The target is a glutaredoxin from Gammaproteobacteria, a member of a family of small thiol-disulfide redox proteins.

Target sequence: MRLTLFQRDHCHLCDLAYEVLVAAGVPDFDPVWIDGDAALEALYGMRIPVLRREDTAAELDWPFAADAVRQFLATS

The site is a largely hydrophobic patch where a helix meets neighbouring strands, bordered by charged residues. The binder is a 116-residue nanobody, numbered sequentially rather than by an antibody scheme.

Starting binder: QLQLVESGGGLVQAGGSMRLSCAASGSIIGYIMGWHRQAPGKQRELVAAIAGDATAYDDSVKGRFTISRDNTKNTVYLQMNSLKVEDTAVYYCARLDFDYGIEIYWGQGTQVTVSS

This is the structural model for those sequences.
């Protein structure tokens, strides 16, 4: 399962999201910094951090805790 | 290799409407798609983007333009209403890919000319 975390530089909420993903037992994810990309800024700039499943295109918006992440990953 | 082919551009009077299409040679499902434009002497700028059900627009086109897609046809649309002379530009379809950093695949563009 490929996971993307949309984030921004100098983002305290993004740092918290990383800690939540570790607590949820997520083994791997691709960080994507939206800084300077016009489309990503427009789509995610007010929503970050955002966790995206690349297999389903489903997204989980902040705030989320470890249990919400586990439920999100378990959904088919 | 992925190809994005824009169509539907042309000449239109101010206040008119036009619909652009972007046909992709590969799947657009799960990708972030967008429309950008470049007026003469200006930098290419975002017009609209779509990711799943989420959309975003540049403030200059909000309320006048609508991005949509048809996954069964691998096609993205830009409905442009209440066109202004300032909308005159070459319009480019784009697909964002994250497999190895951020990579943007561009179409060849379609000219939109709005006459007063």

At the start, binder residues Ile32, Leu46, Ala49, Ala51 and Ala56 cover the target helix from Ala38 to Tyr44. In CDR3, Leu96, Phe98 and Ile102 gather around target Leu40, and Asp99 pairs with target Arg2. All structures and changes in binding here are computed, and none has been checked by experiment.

## Trial 1: G30T/A54R

With G30T/A54R, predicted affinity rises sharply. Binder Thr30 keeps the glycine's backbone hydrogen bond to target Arg52 and adds packing against target Thr56. Where alanine hardly reached the surface, binder Arg54 lies along the target's Arg47 and forms salt bridges with its Glu59 and Asp61, which plausibly offset the nearby like charge. Either swap could account for the gain, and both carry forward in the current lead.

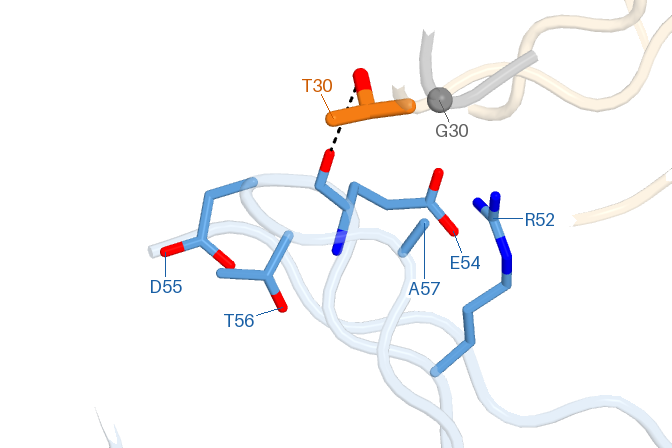
G30T, with the old residue in gray, the new one in orange, and target residues including Arg52 and Thr56 in blue. The close-ups each come from a single predicted structure, whose polar contacts are dashed; some don't hold up in repeat predictions, and the text doesn't count them.

## Trial 2: T30N/Y31N

Modelling places T30N/Y31N about level with the current lead, which stays unchanged. Binder Asn30 retains the threonine's contacts, adds a hydrogen bond to the backbone of target Asp55 and touches target Ala57. Binder position 31 only grazes target Arg52 with either side chain. The extra contacts bring no evident net benefit.

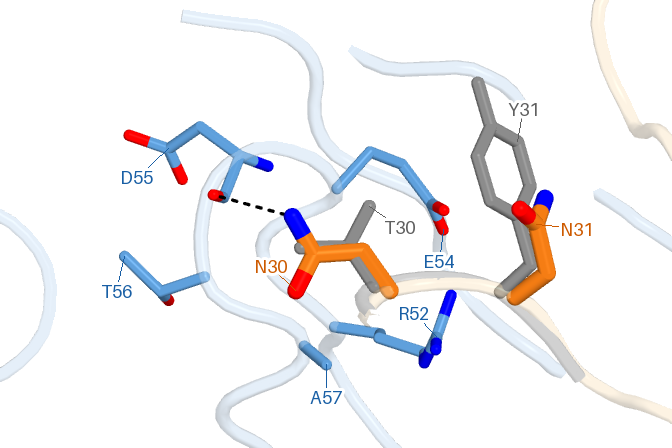
T30N/Y31N beside target Arg52, Asp55, Thr56 and Ala57.

## Trial 3: A51L/F98R

The A51L/F98R form is predicted to grip less tightly than the current lead. Binder Arg98 gains a salt bridge to target Glu54, but gives up the phenylalanine's contact with target Leu40 and sits near the target's positive Arg52. Binder position 51 shifts from target Leu43 to Tyr44 and Arg52, and binder Thr30 loses its contacts. Charge in a hydrophobic patch and crowding by the leucine are both plausible causes.

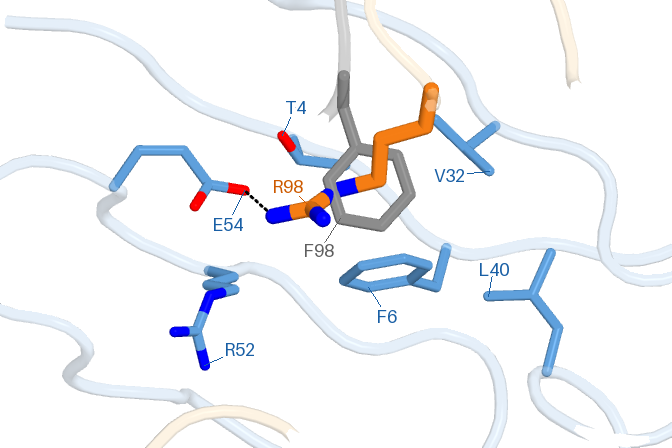
F98R among target Phe6, Val32, Leu40, Arg52 and Glu54.

## Trial 4: Y100W

Y100W registers as a swap with little predicted effect on affinity, and it is not kept. Neither ring makes a lasting contact with the target, which probably explains the indifference. Nearby, target Arg2 trades its salt bridge with binder Asp99 for a backbone hydrogen bond with binder Phe98.

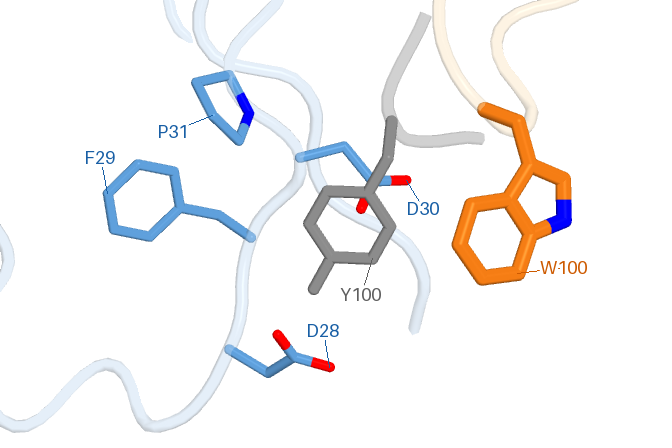
Y100W with target Asp28, Phe29, Asp30 and Pro31.

## Trial 5: D99S/I102E

If the binder takes on D99S/I102E, the complex is expected to be less stable. Binder Ser99 replaces the salt bridge to target Arg2 with a backbone hydrogen bond. Binder Glu102 loses the isoleucine's packing against target Val32, Asp37 and Leu40, and puts a negative charge beside that aspartate. This looks the costlier change, though the trial does not separate the two.

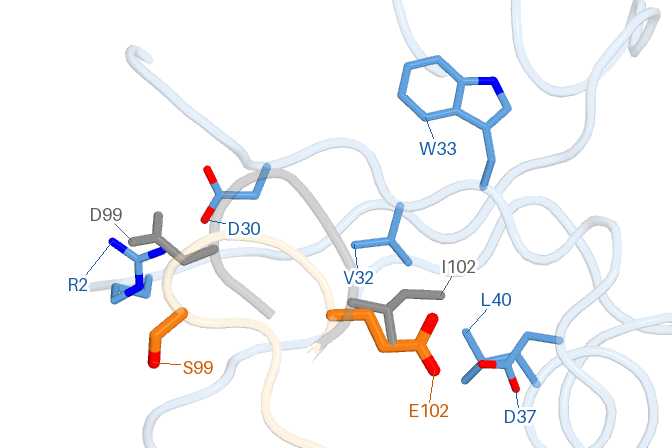
D99S/I102E with target Arg2, Val32, Asp37 and Leu40.

## Trial 6: T30Y/R54E

Modifying the binder through T30Y/R54E lowers its predicted affinity. Binder Tyr30 keeps the backbone bond to target Arg52 and spreads over target Asp55, Thr56 and Ala57. Binder Glu54, however, cannot pair with target Glu59 and Asp61 as arginine does. The lost salt bridges may outweigh anything the tyrosine adds.

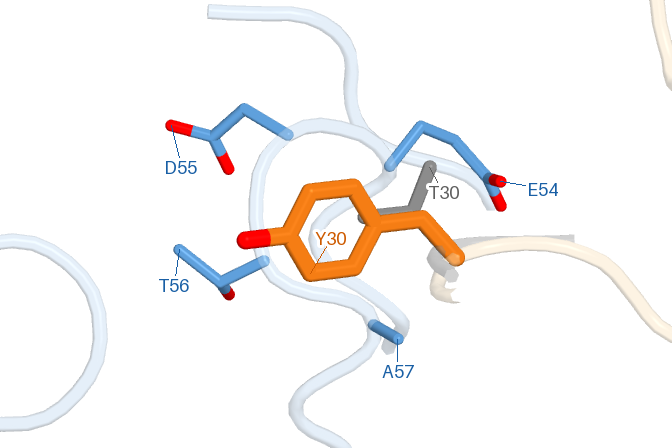
T30Y beside target Glu54, Asp55, Thr56 and Ala57.

## Trial 7: A56T/I102F

The prediction puts A56T/I102F below the current lead. Both larger side chains keep their partners: target Ala42 and Leu43 for binder Thr56, and target Val32, Asp37 and Leu40 for binder Phe102. Other contacts rearrange, with binder Arg54 gaining a hydrogen bond to the backbone of target Leu43 but losing target Asp61. The added bulk may shift how the binder sits.

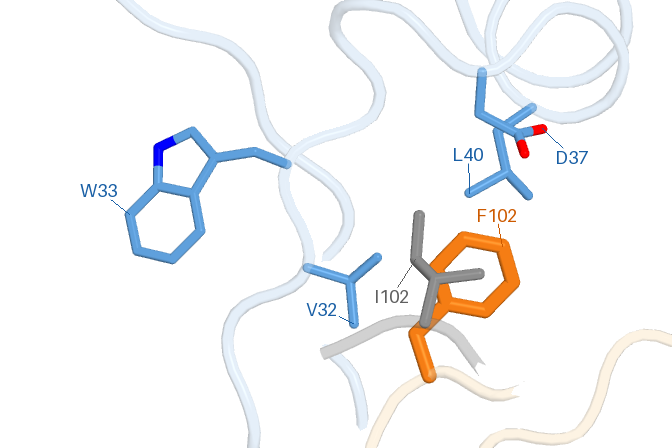
I102F with target Val32, Trp33, Asp37 and Leu40.

## Trial 8: R54E

The R54E form holds the target less tightly in the model. Binder Glu54 loses the packing against target Arg47 and both salt bridges, and it brings a negative charge toward an acidic patch. Binder Ile32 also slips off target Arg52. This single swap isolates the value of the arginine, and could by itself explain trial 6.

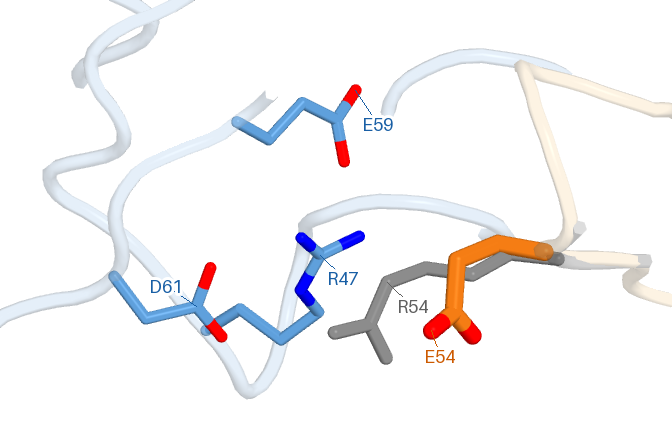
R54E with target Arg47, Glu59 and Asp61.

## Trial 9: I29R/D99S

I29R/D99S registers as a predicted affinity gain and becomes the current lead. Binder Arg29, like the isoleucine before it, only skims the target, though its charge may suit the nearby target Asp55. Binder Ser99 hydrogen-bonds to target Arg2 in place of the salt bridge, and binder Thr30 now reaches target Ala57. Neither swap can be credited alone, but the tolerance of serine here points to I102E as the problem in trial 5.

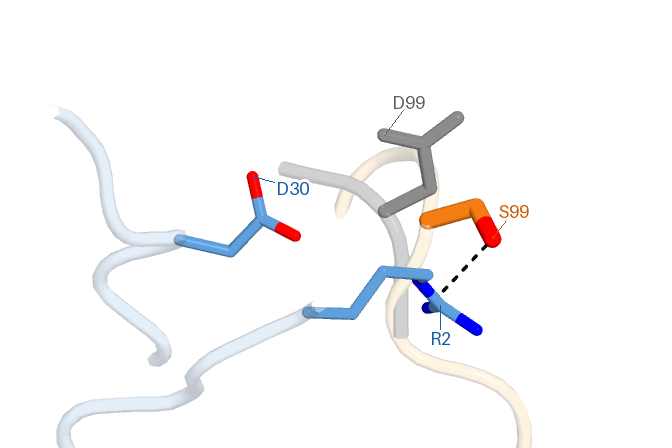
D99S with target Arg2 and Asp30.

## Trial 10: A56R

Should the binder acquire A56R, the complex is predicted to be far less stable. Binder Ala56 rests against Ala42 and Leu43 of the target helix. The variant yields no reliable bound structure, so its contacts cannot be read, but arginine probably does not fit that space.

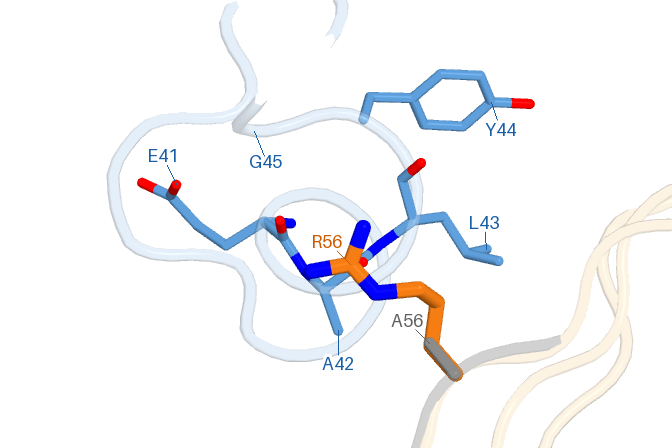
A56R laid onto the earlier design's pose, with target Glu41 through Gly45.

## Trial 11: T30G/R54V

With T30G/R54V, computed affinity falls steeply. Binder Gly30 keeps the backbone bond to target Arg52 but has no side chain to lay against target Thr56 and Ala57. Binder Val54 is short and uncharged, and the salt bridges to target Glu59 and Asp61 disappear. The result is close to trial 1 in reverse.

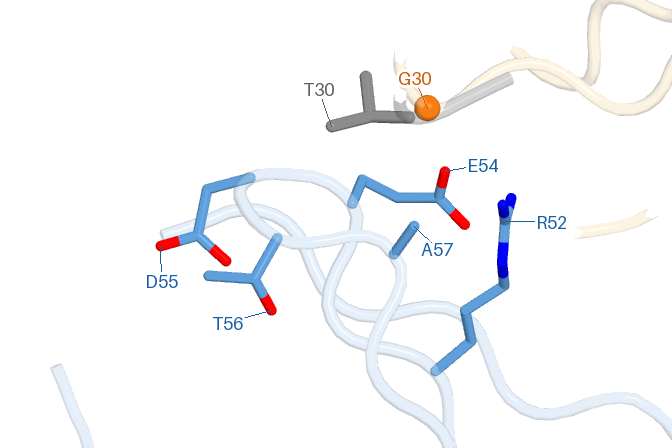
T30G beside target Arg52, Thr56 and Ala57.

## Trial 12: R54L/T55Y

Modelling ranks R54L/T55Y beneath the current lead. Binder Leu54 merely brushes target Leu43, Arg47 and Glu59, while binder position 55 stays at the fringe of target Leu43. Losing the arginine's contacts is the likelier cause, since an aliphatic chain cannot replace its charge pairing.

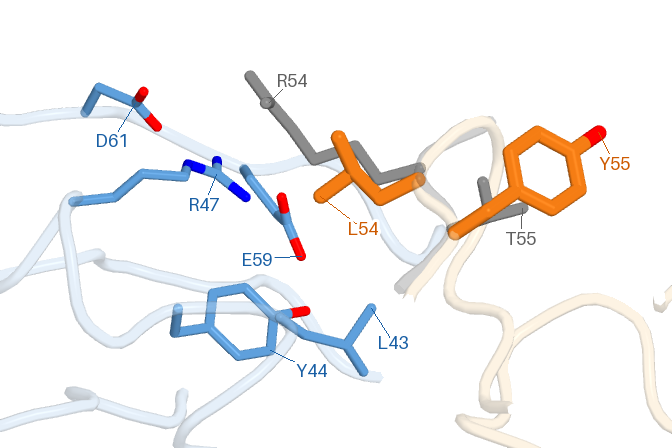
R54L/T55Y with target Leu43, Arg47, Glu59 and Asp61.

## Trial 13: A49I/F98W

The A49I/F98W form is predicted to bind far more weakly. In the current lead, binder Ala49 sits against target Ala39 and Leu43, and binder Phe98 against target Phe6, Val32 and Leu40. The variant cannot be placed on the target with confidence. Both swaps enlarge packed side chains, so either may overfill the interface.

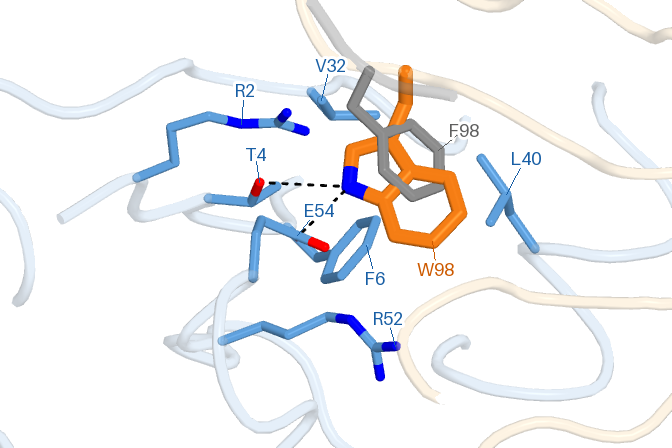
F98W with target residues including Phe6, Val32 and Leu40.

## Trial 14: L96M

For L96M the prediction is a gain in affinity, and the swap joins the current lead. Binder Met96 contacts target Leu40 just as leucine does, while binder Ala49 loses touch with target Ala39. The contacts do not explain the gain, although the flexible, unbranched methionine may settle more comfortably.

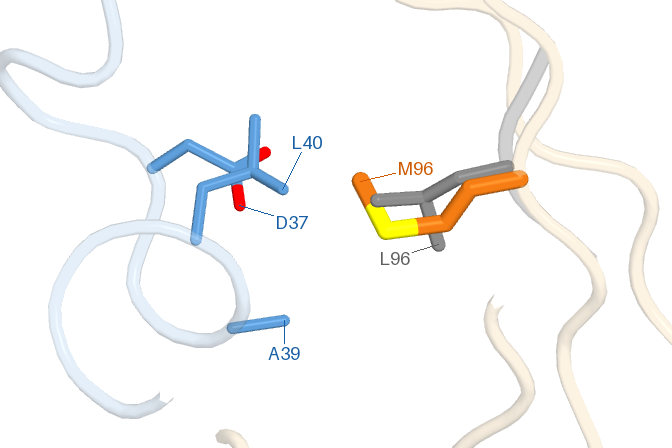
L96M with target Asp37, Ala39 and Leu40.

## Trial 15: Y31E/I102V

Given Y31E/I102V, the complex is expected to lose stability. Binder position 31 remains marginal to target Arg52. Binder Val102 keeps target Leu40 but no longer reaches target Val32 or Asp37, suggesting that it is too short. Target Arg2 also loses two links present in the current lead, a salt bridge to binder Asp97 and the hydrogen bond to binder Ser99.

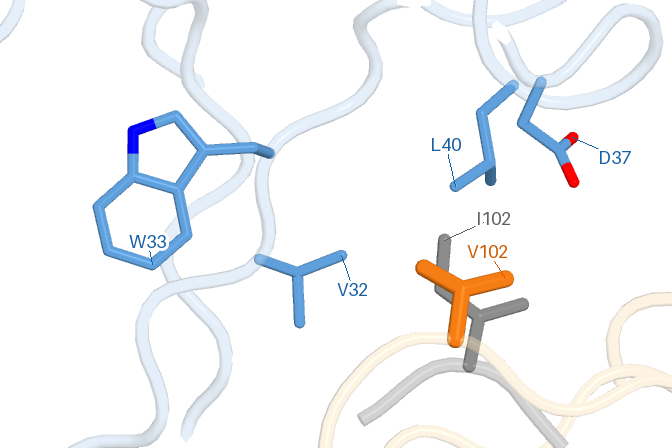
I102V with target Val32, Trp33, Asp37 and Leu40.

## Trial 16: T30R/A51V

Changing the binder through T30R/A51V brings a large drop in predicted affinity. Binder Arg30 exchanges contact with target Thr56 for packing and a hydrogen bond at target Asp55, and binder Val51 still meets target Leu43. Elsewhere, binder Ile32 leaves target Arg52, and both links to target Arg2 go. As in trial 3, bulk at binder position 51 may displace the interface, but neither trial isolates it.

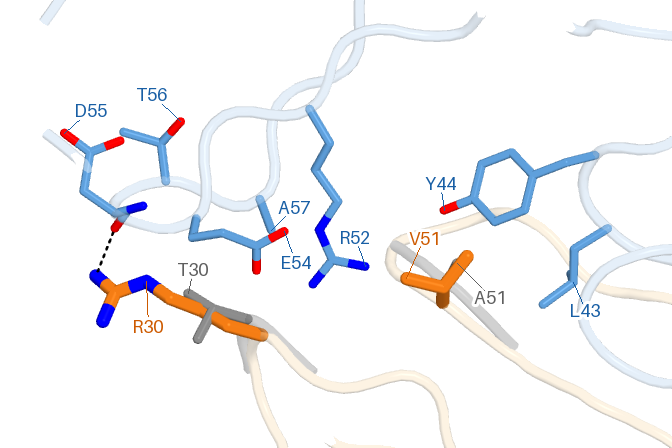
T30R/A51V with target Leu43, Tyr44, Arg52, Asp55 and Thr56.

## Trial 17: A56K/D97Y

A56K/D97Y comes out far below the current lead in the prediction, with no dependable binding geometry. Lysine puts a long chain where binder Ala56 meets the target helix, and tyrosine removes the charge that binder Asp97 offers to target Arg2. The resemblance to A56R suggests that the lysine could be enough to cause the loss.

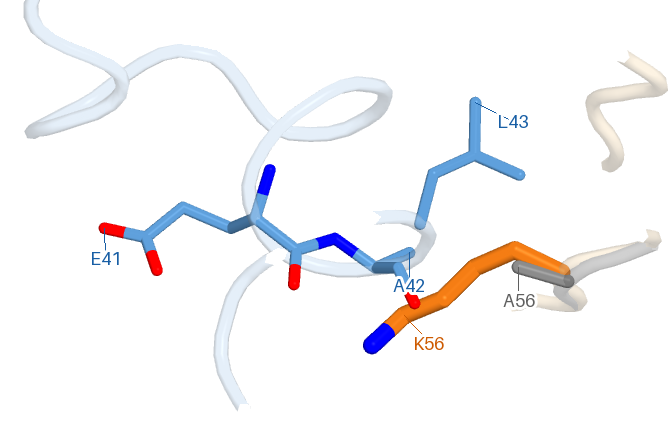
A56K laid onto the earlier design's pose, with target Glu41, Ala42 and Leu43.

## Trial 18: R54Y

The R54Y form has a much looser modelled grip on the target. Binder Tyr54 lies against target Leu43 and Arg47 but forms no salt bridges to target Glu59 and Asp61. With no second swap involved, aromatic packing appears to be a poor substitute for positive charge here.

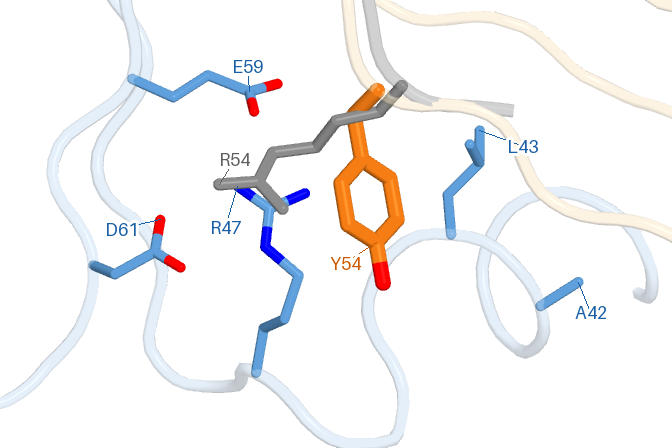
R54Y with target Leu43, Arg47, Glu59 and Asp61.

## Trial 19: I32L/T55V

I32L/T55V registers as a large predicted affinity loss. Binder Ile32 spans target Leu43, Tyr44 and Arg52, whereas leucine keeps only the first. Binder Ala51, Asp97 and Ile102 also lose their respective contacts with target Leu43, Arg2 and Asp37. Binder position 55 remains peripheral, so the altered branching of the leucine is the more likely cause.

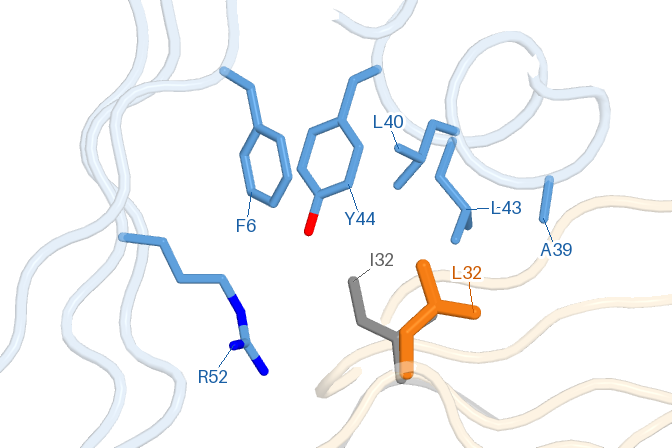
I32L with target residues including Leu43, Tyr44 and Arg52.

## What the target wants

The best design overall is the lead from trial 14, which carries I29R/G30T/A54R/L96M/D99S. It is predicted to bind far better than the start, and its interface is modelled with confidence.

Final binder: QLQLVESGGGLVQAGGSMRLSCAASGSIRTYIMGWHRQAPGKQRELVAAIAGDRTAYDDSVKGRFTISRDNTKNTVYLQMNSLKVEDTAVYYCARMDFSYGIEIYWGQGTQVTVSS

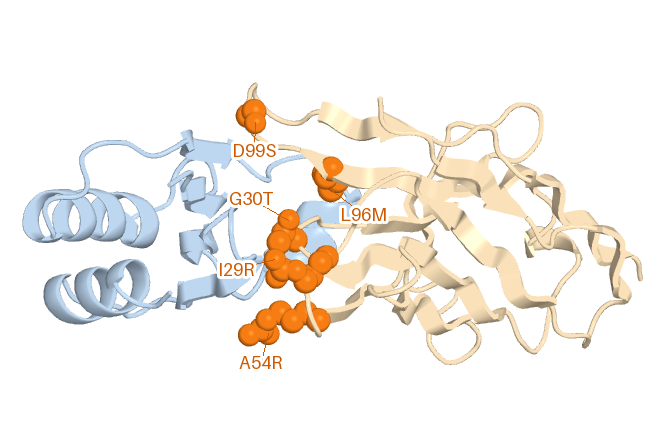
The final complex, with the target in pale blue, the binder in pale orange and the side chains that differ from the start as orange spheres.

The predictions favor a closely fitted hydrophobic centre. The target helix is covered by binder Ile32 and Leu46 and by small alanines at 49, 51 and 56. In CDR3, Met96, Phe98 and Ile102 together cover target Phe6, Val32 and Leu40, with methionine preferred to leucine at 96.

At the rim, the clearest preference is for arginine at binder position 54, reaching target Glu59 and Asp61. A modest polar side chain, threonine or asparagine, suits binder position 30 beside target Thr56, while binder Asp97 and Ser99 engage target Arg2. Binder Arg29 may help, whereas binder positions 31, 55 and 100 make little contact.

The predictions disfavor replacing binder Arg54 with an acidic, aliphatic or aromatic residue, or putting a long, basic side chain at binder position 56. On the less certain evidence of paired swaps, a binder should also avoid extra bulk at 49 and 51, charge at 98 and 102, and changes in shape at 32, 98 and 102, even ones as conservative as isoleucine to leucine or valine.